Target, a cupin domain-containing protein from Bacillaceae: MTIKKAEESQTFNDARFTKNILFKEEGTTAFILNFLPGQTLPPHPHPGAHVYLFVMEGSGICTIDNEKHDISAKDVIHCEDKQILSVENNGHAPLSIYVVLAKKS
Starting binder, a nanobody: EVQLVESGGGLVQPGGSLRLSCAASGSFSSIYVMAWYRQAPGKGRELVAGIFSSGSTYYADSVKGRFTISRDNAKNTLYLQMNSLRPEDTAVYYCAFLDFDSDGFPESDYWGQGTLVTVSS

A model of the two together, with the target as the first chain:
């Protein structure tokens, strides 16, 4: 059993979003993505993995296969491996998202 | 560090064809995607087509059957063959390299300068 304080992994970089790994196991990785206002995760697929996102703090836009969705704290999102995901912090406050990548069996 | 240089954009009539090229250099992880994105005025950047290090390909639904992505490993060059072009294909096209970490998530992204494609009569 391992417990981590998520706020210790809410670190930010002025140049681009950050990715801070919390747990890495065979077939599963959990991490926190952190976005200052204006920062983005570009549109991309996920080779062979399901993506589960939980918005910890802040708000933004999550786009899946060209469909834009406003997201905010406590929203839970699932993206299949063939879907194209992007994220944008279009607000004025930091955005942090807990993410689990789970390889398909 | 990955460096990308694009070419092949221009003005073309509807129904015409263009071939975009992207010369790539640098060191990669074992998992990566080389891709073409596009951005039309007033719109967000859209993934058009990608080719994985495995050779598998991806195409956006809007371009399936009209665009073909390929690479020449000897020249380290990525291509996009665009056929049956339509006015809605007008955009700045960007070559991109998404370097994935061992868990399959984008760790680093590299972009070319963009090349303009205009489709009009």
């Amino acid at each position: 059993m391992t417990i981590k304080k998520a706020e210790e992994s809410q670190t930010f970089n002025d140049a681009r979003f950050t990715k801070n790994i919390l747990f890495k196991e065979e077939g599963t990785t959990a991490f926190i993505l952190n976005f200052l206002p204006g920062q983005t995760l570009p549109p991309h697929p996920h080779p062979g993995a399901h993506v589960y996102l939980f918005v910890m703090e802040g708000s933004g836009i999550c786009t899946i296969d060209n469909e834009k969705h406003d997201i905010s704290a406590k929203d839970v999102i699932h993206c299949e491996d063939k879907q194209i995901l992007s994220v944008e912090n279009n607000g004025h406050a930091p955005l942090s998202i807990y993410v689990v990548l789970a390889k398909k069996s | 560090e990955v460096q990308l240089v694009e070419s092949g954009g221009g003005l073309v009539q509807p129904g015409g064809s263009l071939r975009l090229s992207c010369a790539a250099s640098g060191s990669f992880s074992s998992i990566y995607v080389m891709a073409w994105y596009r951005q039309a005025p007033g719109k967000g950047r859209e993934l058009v087509a990608g080719i994985f290090s495995s050779g598998s390909t991806y195409y956006a639904d809007s371009v399936k059957g009209r665009f073909t992505i390929s690479r020449d490993n000897a020249k380290n060059t990525l291509y996009l063959q665009m056929n049956s072009l339509r006015p809605e294909d007008t955009a700045v096209y960007y070559c991109a390299f998404l370097d994935f970490d061992s868990d399959g998530f984008p760790e680093s992204d590299y972009w070319g300068q963009g090349t303009l494609v205009t489709v009009s009569s």

Where does the nanobody sit? Cupins are small β-barrel proteins, and the modelled site here joins barrel strands to nearby loops. Three features of the target matter: a basic group (R16, K19, K24), a greasy strand surface (F31, L33, L41, L101), and a loop rich in proline and histidine (P42 to P47). In the starting design, the binder's CDR3 does most of the work. Its D101 and D103 form salt bridges with the target's K19, S102 hydrogen-bonds to K24, D109 forms a salt bridge with R16, and F105 lies against the greasy strands. From CDR2, F52 touches P45 and P47, while Y58 touches I84. The framework residues Y37 and L47 add contacts around P43.

How should the answers be read? Structures and changes in binding alike are computed predictions, not measurements. Residues are numbered straight along each chain. "The reference" is the best design so far: a variant predicted to be better replaces it, and otherwise it stays.

The E107K swap reverses a charge in CDR3. In the reference, the backbone of the binder's E107 hydrogen-bonds to the target's R16. Can you tell me whether E107K improves or worsens binding to the target?

Result: Neither; it is predicted to be about neutral, and the reference stays. K107 keeps only a glancing contact with R16. The old hydrogen bond came from the backbone, so the glutamate side chain was probably contributing little here.

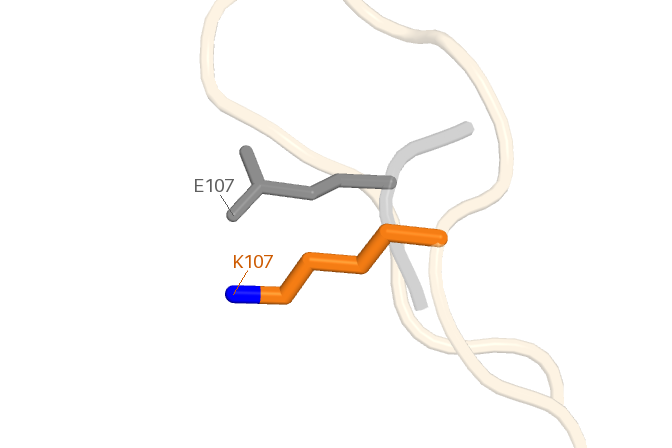
Close-up of the E107K swap, with the old side chain in gray and the new one in orange; no target residue, which would be blue, is close enough to be drawn. Here and below, any dashes link polar atoms that lie close in one sampled model; the text goes by what most predictions agree on, which may be fewer bonds.

Two CDR3 swaps come together, L98K and S102R. The binder's L98 lies loosely near the target's P43 and H44, and S102 hydrogen-bonds to K24. True or false: the L98K, S102R variant binds the target less tightly than the reference does.

Result: True; it is predicted to bind less tightly, so neither swap is kept. The model gives no reliable placement for K98 or R102. Both swaps add positive charge, and R102 would replace a partner of the basic K24, so repulsion is a plausible cause, though the pair cannot be separated.

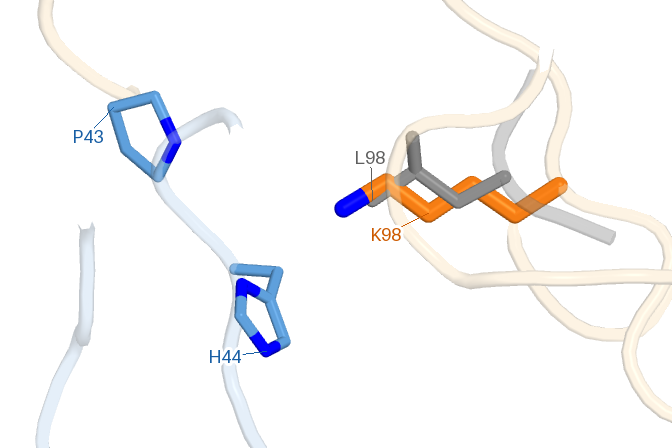
Close-up of the L98K swap, laid onto the earlier design's pose, with the target's P43 and H44.

Here F52K, in CDR2, joins D109L, in CDR3. The binder's F52 rests on the target's P45 and P47, and D109 forms a salt bridge with R16. Please excuse the basic question, but what do F52K and D109L together do to affinity for the target?

Result: They are predicted to reduce it, and the reference stands. Neither new side chain has a trustworthy position in the model. The likely cost is an aromatic face lost from the prolines, an acid lost from beside an arginine, or both.

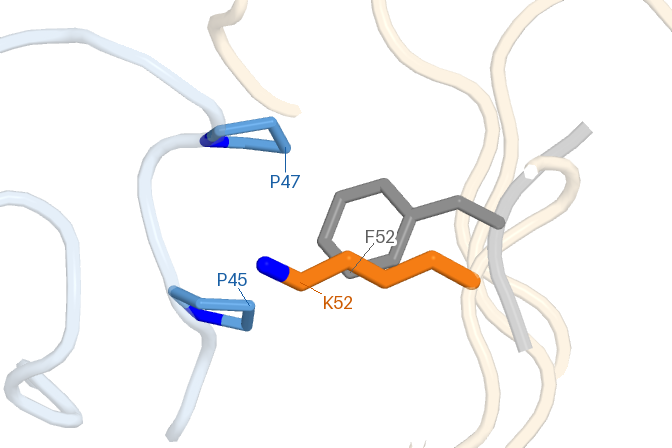
Close-up of the F52K swap, with the target's P45 and P47.

The S108E swap puts an acid in CDR3, where the binder's S108 only grazes the target's R16. Relative to the reference, would S108E be expected to raise or lower binding to the target?

Result: Neither; it is predicted to leave binding about the same, and S108 remains. E108 does form a salt bridge with R16, and the neighboring D109 now touches P42. D109 already offers R16 a negative charge, so a second acid may add little.

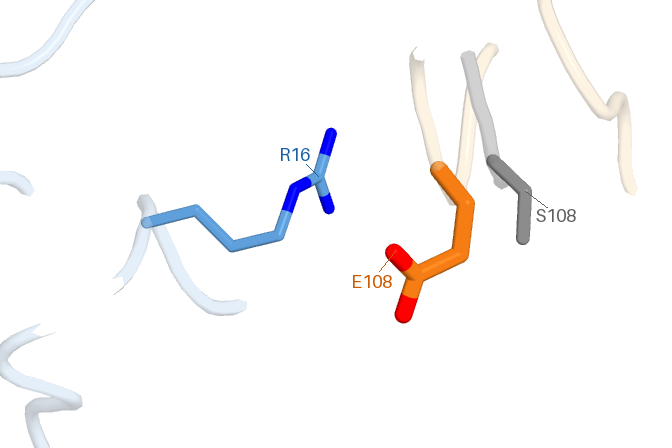
Close-up of the S108E swap, with the target's R16.

S102T and F105I are made together in CDR3. The binder's S102 hydrogen-bonds to the target's K24, while F105 covers K19, F31, L33, L41 and H46. State how the S102T, F105I substitution alters the interaction between the binder and the target.

Result: The interaction is predicted to be left roughly unaltered, and the reference is unchanged. T102 keeps the hydrogen bond to K24, as its hydroxyl allows. I105 touches K19, F31 and L101, a smaller set than before, but it is still greasy, which probably suits this surface.

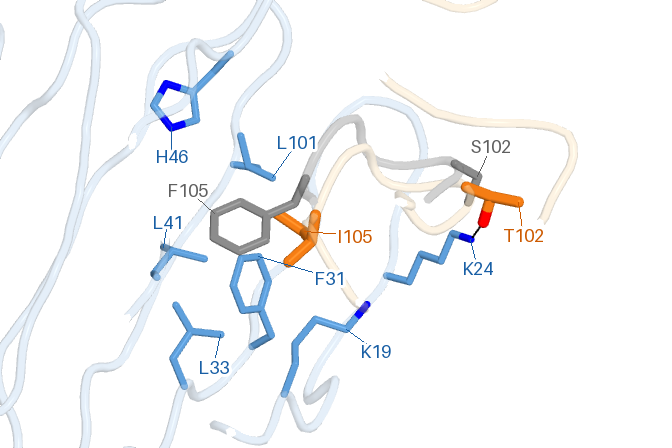
Close-up of the F105I and S102T swaps, with the target's K19, K24, F31, L33, L41, H46 and L101.

S56D introduces an acid in CDR2, where the binder's S56 makes no steady contact with the target. If S56D were made, would you call the result a stronger or weaker binder?

Result: Stronger, by prediction, so D56 joins the reference. Yet D56 makes no steady contact either, so the contacts do not explain the gain. A longer-range pull between its negative charge and the target's basic residues is possible, but unproven.

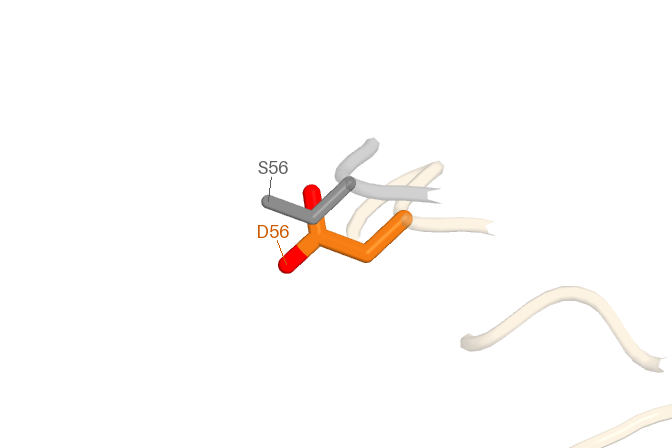
Close-up of the S56D swap; no target residue is close enough to be drawn.

The next trial pairs F52Y in CDR2 with D103S in CDR3. In the reference, the binder's F52 touches the target's P45 and P47. D103 forms salt bridges with K19 and K24, and it both hydrogen-bonds to and touches T29. Can you tell me whether F52Y with D103S improves or worsens binding to the target?

Result: It is predicted to worsen it, and both swaps are dropped. Y52 keeps its two prolines, but S103 keeps only the contact with T29. The lost polar links to K19 and K24 are the likelier cause, though F52Y is not tested alone.

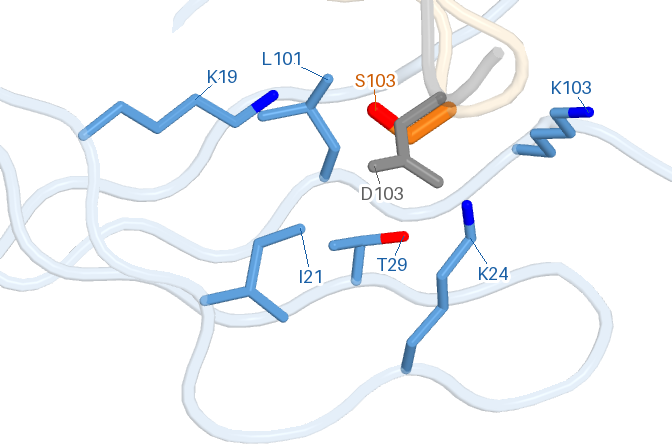
Close-up of the D103S swap, with the target's K19, I21, K24, T29, L101 and K103.

Position 103 changes again, now as D103T, along with S108A. The binder's D103 has the same salt bridges to K19 and K24 and the same ties to T29, while S108 just grazes R16. True or false: the D103T, S108A variant binds the target less tightly than the reference does.

Result: False; it is predicted to bind more tightly, and both swaps carry forward. T103 hydrogen-bonds to K19 and still touches T29, A108 grazes R16 much as before, and L98 now meets P42. Losing two salt bridges would not suggest a gain, so the contacts leave it only partly explained; threonine may suit the spot by being both polar and slightly greasy.

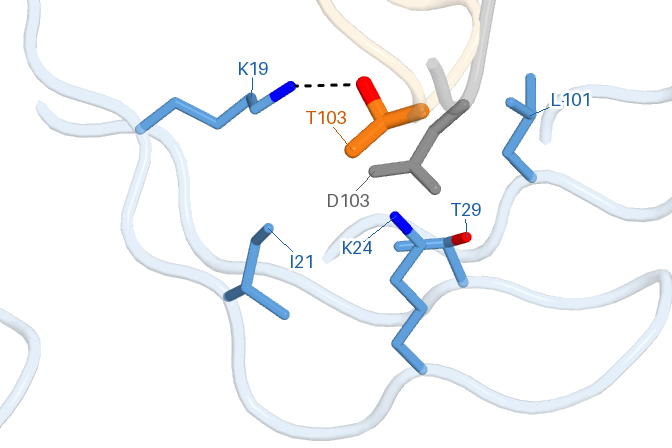
Close-up of the D103T swap, with the target's K19, I21, K24, T29 and L101.

G104R and Y110H are both in CDR3. The binder's G104 lies lightly against the target's H46 and L101, and Y110 makes slight contact with R16. Please excuse the basic question, but what does this pair do to affinity for the target?

Result: It is predicted to reduce it greatly, so the reference holds. The model places neither R104 nor H110 with confidence. A large, charged side chain in place of glycine, close to the target's K19, could plausibly both clash and repel, but Y110H may share the blame.

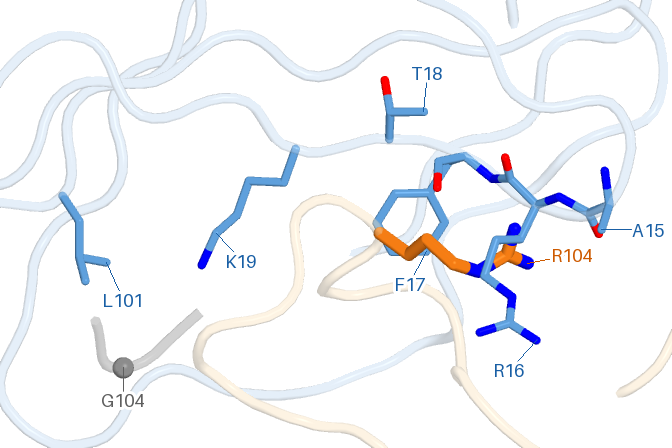
Close-up of the G104R swap, laid onto the earlier design's pose, with the target's A15, R16, F17, T18, K19 and L101.

G104N comes with E107Q. The binder's G104 lies lightly against the target's H46 and L101, and E107 now touches K19 and forms a salt bridge with it. Relative to the reference, would G104N with E107Q be expected to raise or lower binding to the target?

Result: Lower it, most likely, and neither swap is kept. N104 makes no steady contact, and Q107 merely brushes R16. Glutamine has no charge with which to hold K19, which may account for part of the loss.

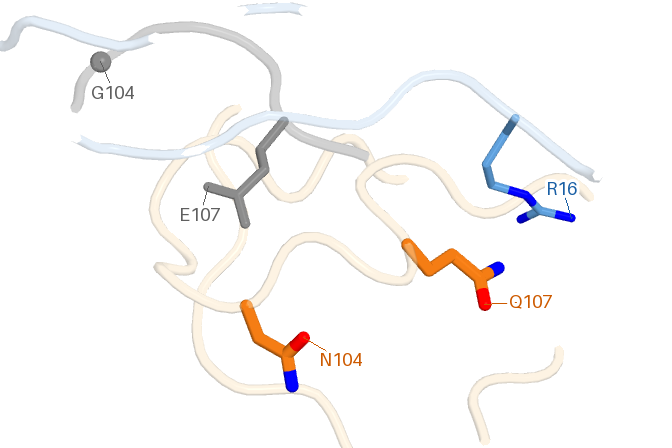
Close-up of the E107Q and G104N swaps, with the old binder laid onto the new pose and the target's R16.

This trial makes G104A and D109S in CDR3. The binder's G104 still sits lightly by the target's H46 and L101, and D109 touches P42. State how the G104A, D109S substitution alters the interaction between the binder and the target.

Result: The interaction is predicted to be greatly diminished, and the reference stays. Neither A104 nor S109 gets a dependable position. Even a small side chain may be too much in glycine's place, but the loss of the acid at 109 could matter as well.

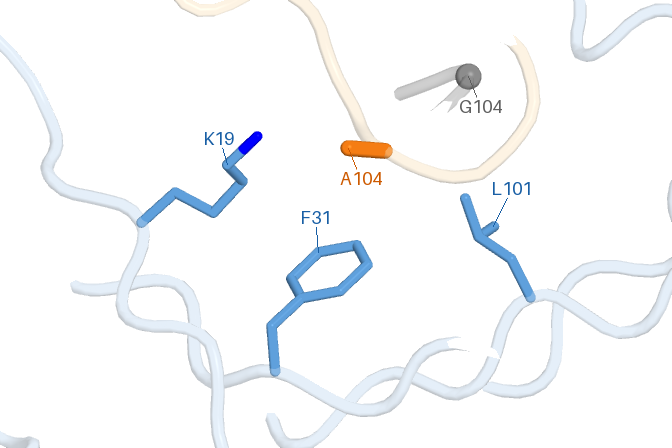
Close-up of the G104A swap, with the target's K19, F31 and L101.

F52S in CDR2 is joined by F100W in CDR3. The binder's F52 touches the target's P45 and P47, and F100 touches H44. If F52S and F100W were made, would you call the result a stronger or weaker binder?

Result: Much weaker, by prediction, and both swaps are set aside. The model has no firm placement for S52 or W100. Serine is too small and polar to replace an aromatic ring on the prolines, a probable part of the loss; the share due to F100W is unclear from this pair.

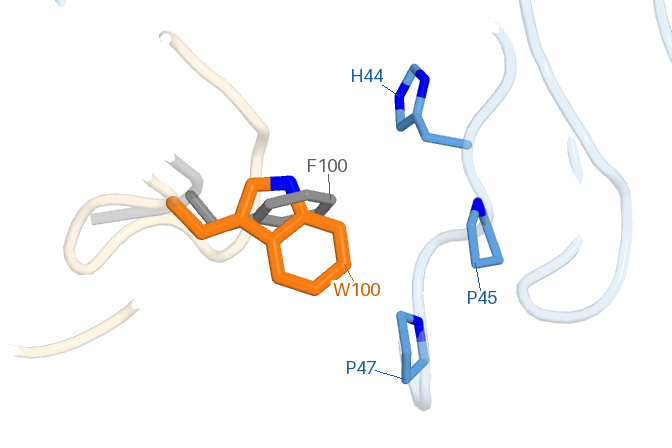
Close-up of the F100W swap, with the target's H44, P45 and P47.

T103W and F105P are neighbors in CDR3. The binder's T103 hydrogen-bonds to the target's K19 and touches T29. F105 makes a backbone hydrogen bond to K19 and covers F31, L33, L41, H46, L85 and L101. Can you tell me whether T103W with F105P improves or worsens binding to the target?

Result: It is predicted to worsen it greatly, and the reference is kept. Neither W103 nor P105 is reliably placed. Proline has no backbone N–H and lacks phenylalanine's aromatic ring, so it is a poor stand-in at 105, while tryptophan may be too bulky at 103.

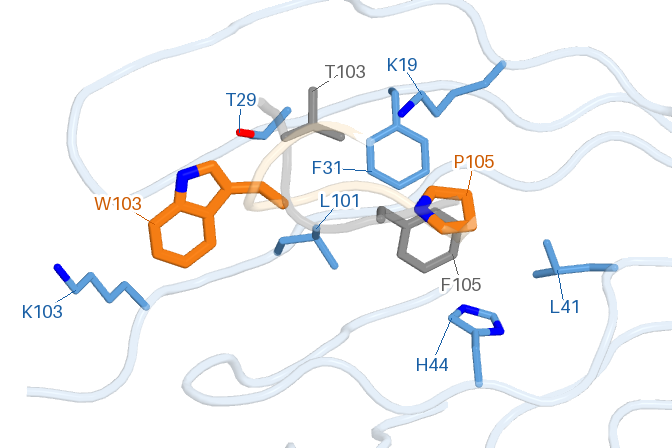
Close-up of the F105P and T103W swaps, with the target's K19, T29, F31, L41, H44, L101 and K103.

I31L, in CDR1, comes with A108F, in CDR3. The binder's I31 has no steady contact with the target, and A108 only skims R16. True or false: the I31L, A108F variant binds the target less tightly than the reference does.

Result: False; it is predicted to bind more tightly, and both swaps enter the reference. L31 now touches P47, and F108 reaches L41, P42 and H44. F100 also gains P45 and P47, though Y37, Y58 and L98 each give up a proline contact. More greasy and aromatic contact with the loop is a reasonable explanation, shared between the swaps.

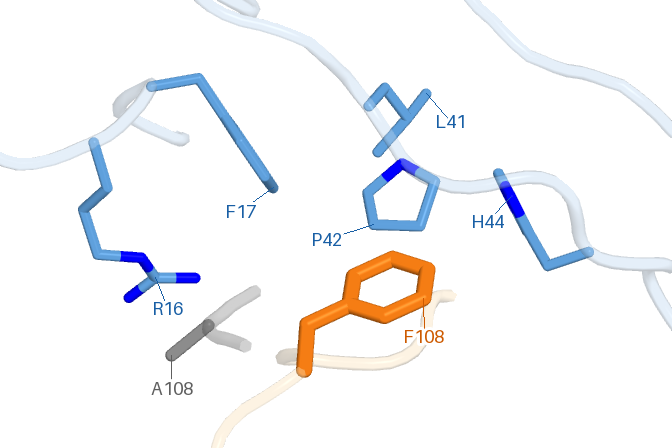
Close-up of the A108F swap, with the target's R16, F17, L41, P42 and H44.

T103I and F108V make two CDR3 side chains smaller or greasier. The binder's T103 makes a backbone hydrogen bond to the target's T29, and F108 covers L41, P42 and H44. Please excuse the basic question, but what does T103I with F108V do to affinity for the target?

Result: It is predicted to reduce it greatly, so T103 and F108 stay. I103 touches K24, T29, F31 and L101, but V108 only grazes R16, and L31 loses P47. The extra contact at 103 evidently does not make up for the rest; valine's smaller size may explain the contacts lost at 108.

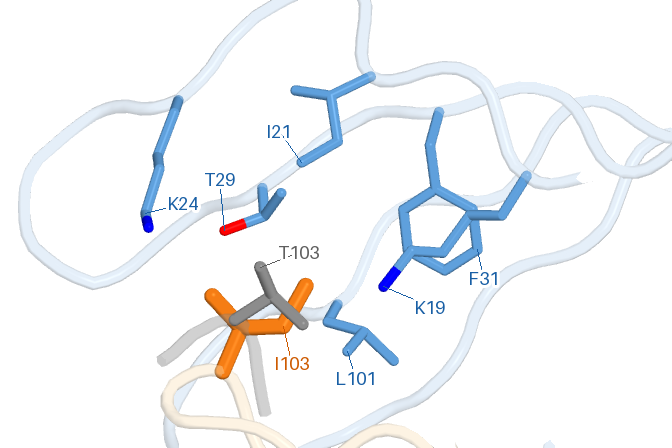
Close-up of the T103I swap, with the target's K19, I21, K24, T29, F31 and L101.

F105S and P106H are adjacent in CDR3. The binder's F105 covers the target's K19, F31, L33 and L41, and P106 touches H44. Relative to the reference, would F105S with P106H be expected to raise or lower binding to the target?

Result: Lower it, most likely, and by a wide margin; the reference stands. The model does not settle on a position for either new side chain. A small, polar serine cannot cover the greasy strands as phenylalanine does, which probably matters, though P106H may add to the damage.

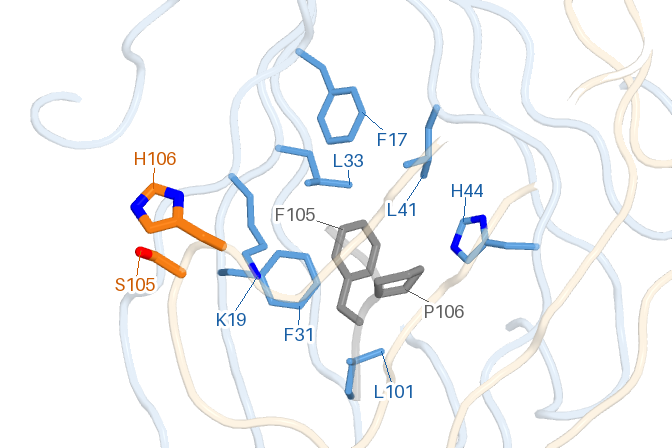
Close-up of the F105S and P106H swaps, laid onto the earlier design's pose, with the target's F17, K19, F31, L33, L41, H44 and L101.

Three swaps arrive at once: L31D, F100W and E107K. The binder's L31 touches the target's P47, and F100 touches P45, H46 and P47. E107 forms a salt bridge with K19 and a backbone hydrogen bond to R16. State how this triple substitution alters the interaction between the binder and the target.

Result: The interaction is predicted to be greatly diminished, and none of the three is kept. D31 and K107 make no steady contact, while W100 still meets P45 and P47. D101 regains its salt bridge with K19, without rescuing the design. A charged aspartate suits a proline poorly, but the loss cannot be assigned to one swap.

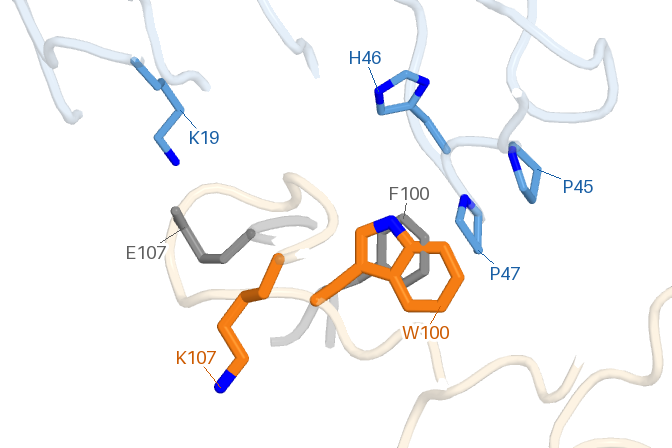
Close-up of the F100W and E107K swaps, with the target's K19, P45, H46 and P47.

F100W is now made alone. The binder's F100 touches the target's P45, H46 and P47, with F108 nearby in the same loop. If F100W were made, would you call the result a stronger or weaker binder?

Result: Much weaker, by prediction, and F100 stays. W100 keeps only P47, L31 loses that same proline, and E107 loses its backbone hydrogen bond to R16. The larger ring system may not fit well in this version of the loop.

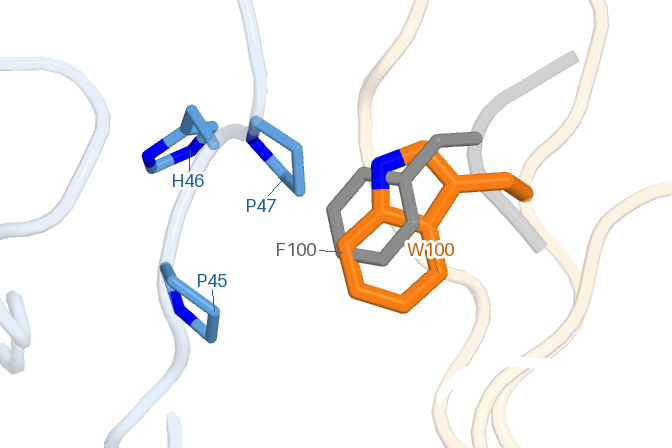
Close-up of the F100W swap, with the target's P45, H46 and P47.

F100W returns with E107K and F108A. The binder's F100 touches the target's P45, H46 and P47. E107 has its salt bridge with K19 and backbone hydrogen bond to R16, and F108 covers L41, P42 and H44. Can you tell me whether these three swaps together improve or worsen binding to the target?

Result: They are predicted to improve it, and all three are carried into the reference. W100 now rests on H44, K107 lies against K19, and A108 just brushes R16 and F17. D101 regains its salt bridge with K19, while L31 loses P47. A smaller residue at 108 may leave room for tryptophan at 100, though E107K changed too.

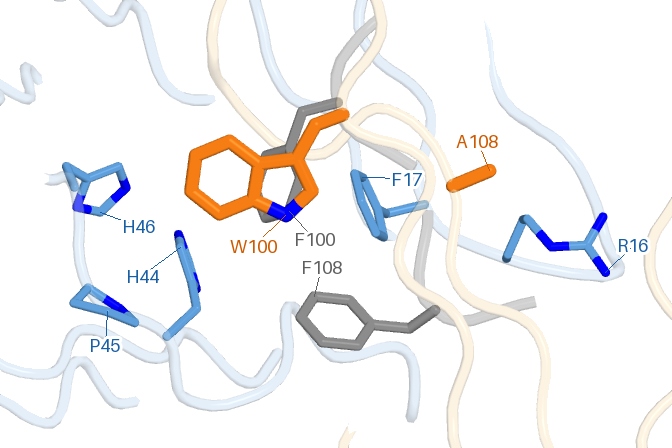
Close-up of the F100W and F108A swaps, with the old binder laid onto the new pose and the target's R16, F17, H44, P45 and H46.

Which design comes out best overall? It is this one, which differs from the start by I31L, S56D, F100W, D103T, E107K and S108A. It is predicted to bind far better than the starting design, and its modelled interface is moderately confident.

Best design: EVQLVESGGGLVQPGGSLRLSCAASGSFSSLYVMAWYRQAPGKGRELVAGIFSSGDTYYADSVKGRFTISRDNAKNTLYLQMNSLRPEDTAVYYCAFLDWDSTGFPKADYWGQGTLVTVSS

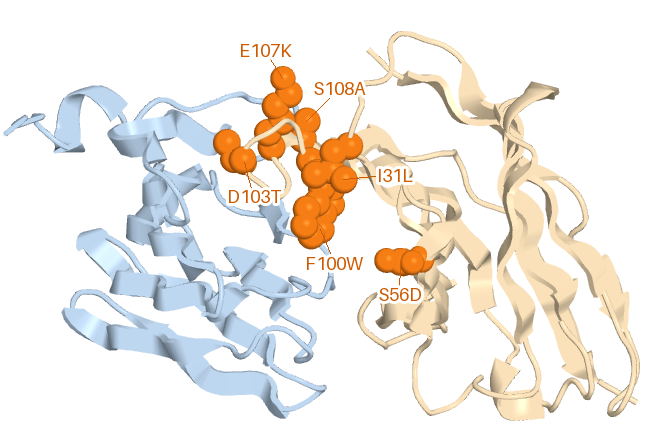
The whole final complex, with the target in pale blue, the binder in pale orange, and the side chains that differ from the start as orange spheres.

What does this target want from a binder, as far as the predictions go? They favor a large greasy residue at 105, over the target's F31, L33, L41 and L101. Phenylalanine stays throughout; isoleucine, paired with S102T, is about equal in the early design, while proline and serine fall far behind, each with a partner swap. They also favor an aromatic at 52, against P45 and P47. Phenylalanine is never bettered there, although lysine, tyrosine and serine were each tried only in company.

What belongs beside the basic residues? D101 keeps or regains a salt bridge with K19 in the better models, and a small hydroxyl residue at 102 suits K24. More acid is not always better, however: threonine replaces aspartate at 103 in a favored pair, S108E changes little, and E107K is neutral alone and part of a favored trio later. At 103, serine, tryptophan and isoleucine all appear in losing pairs. D56 helps on its own, for reasons the contacts do not show.

What is best avoided? Any side chain at 104 looks risky, since arginine, asparagine and alanine all lose, though always with a partner. Changes to L98, P106, D109 and Y110 also appear only in losing pairs, so caution is sensible there, not certainty. Finally, positions 100 and 108 are best chosen together: tryptophan at 100 does badly beside phenylalanine at 108 but well in the design with alanine there. The same swap can be predicted to hurt in one setting and belong to the best design in another.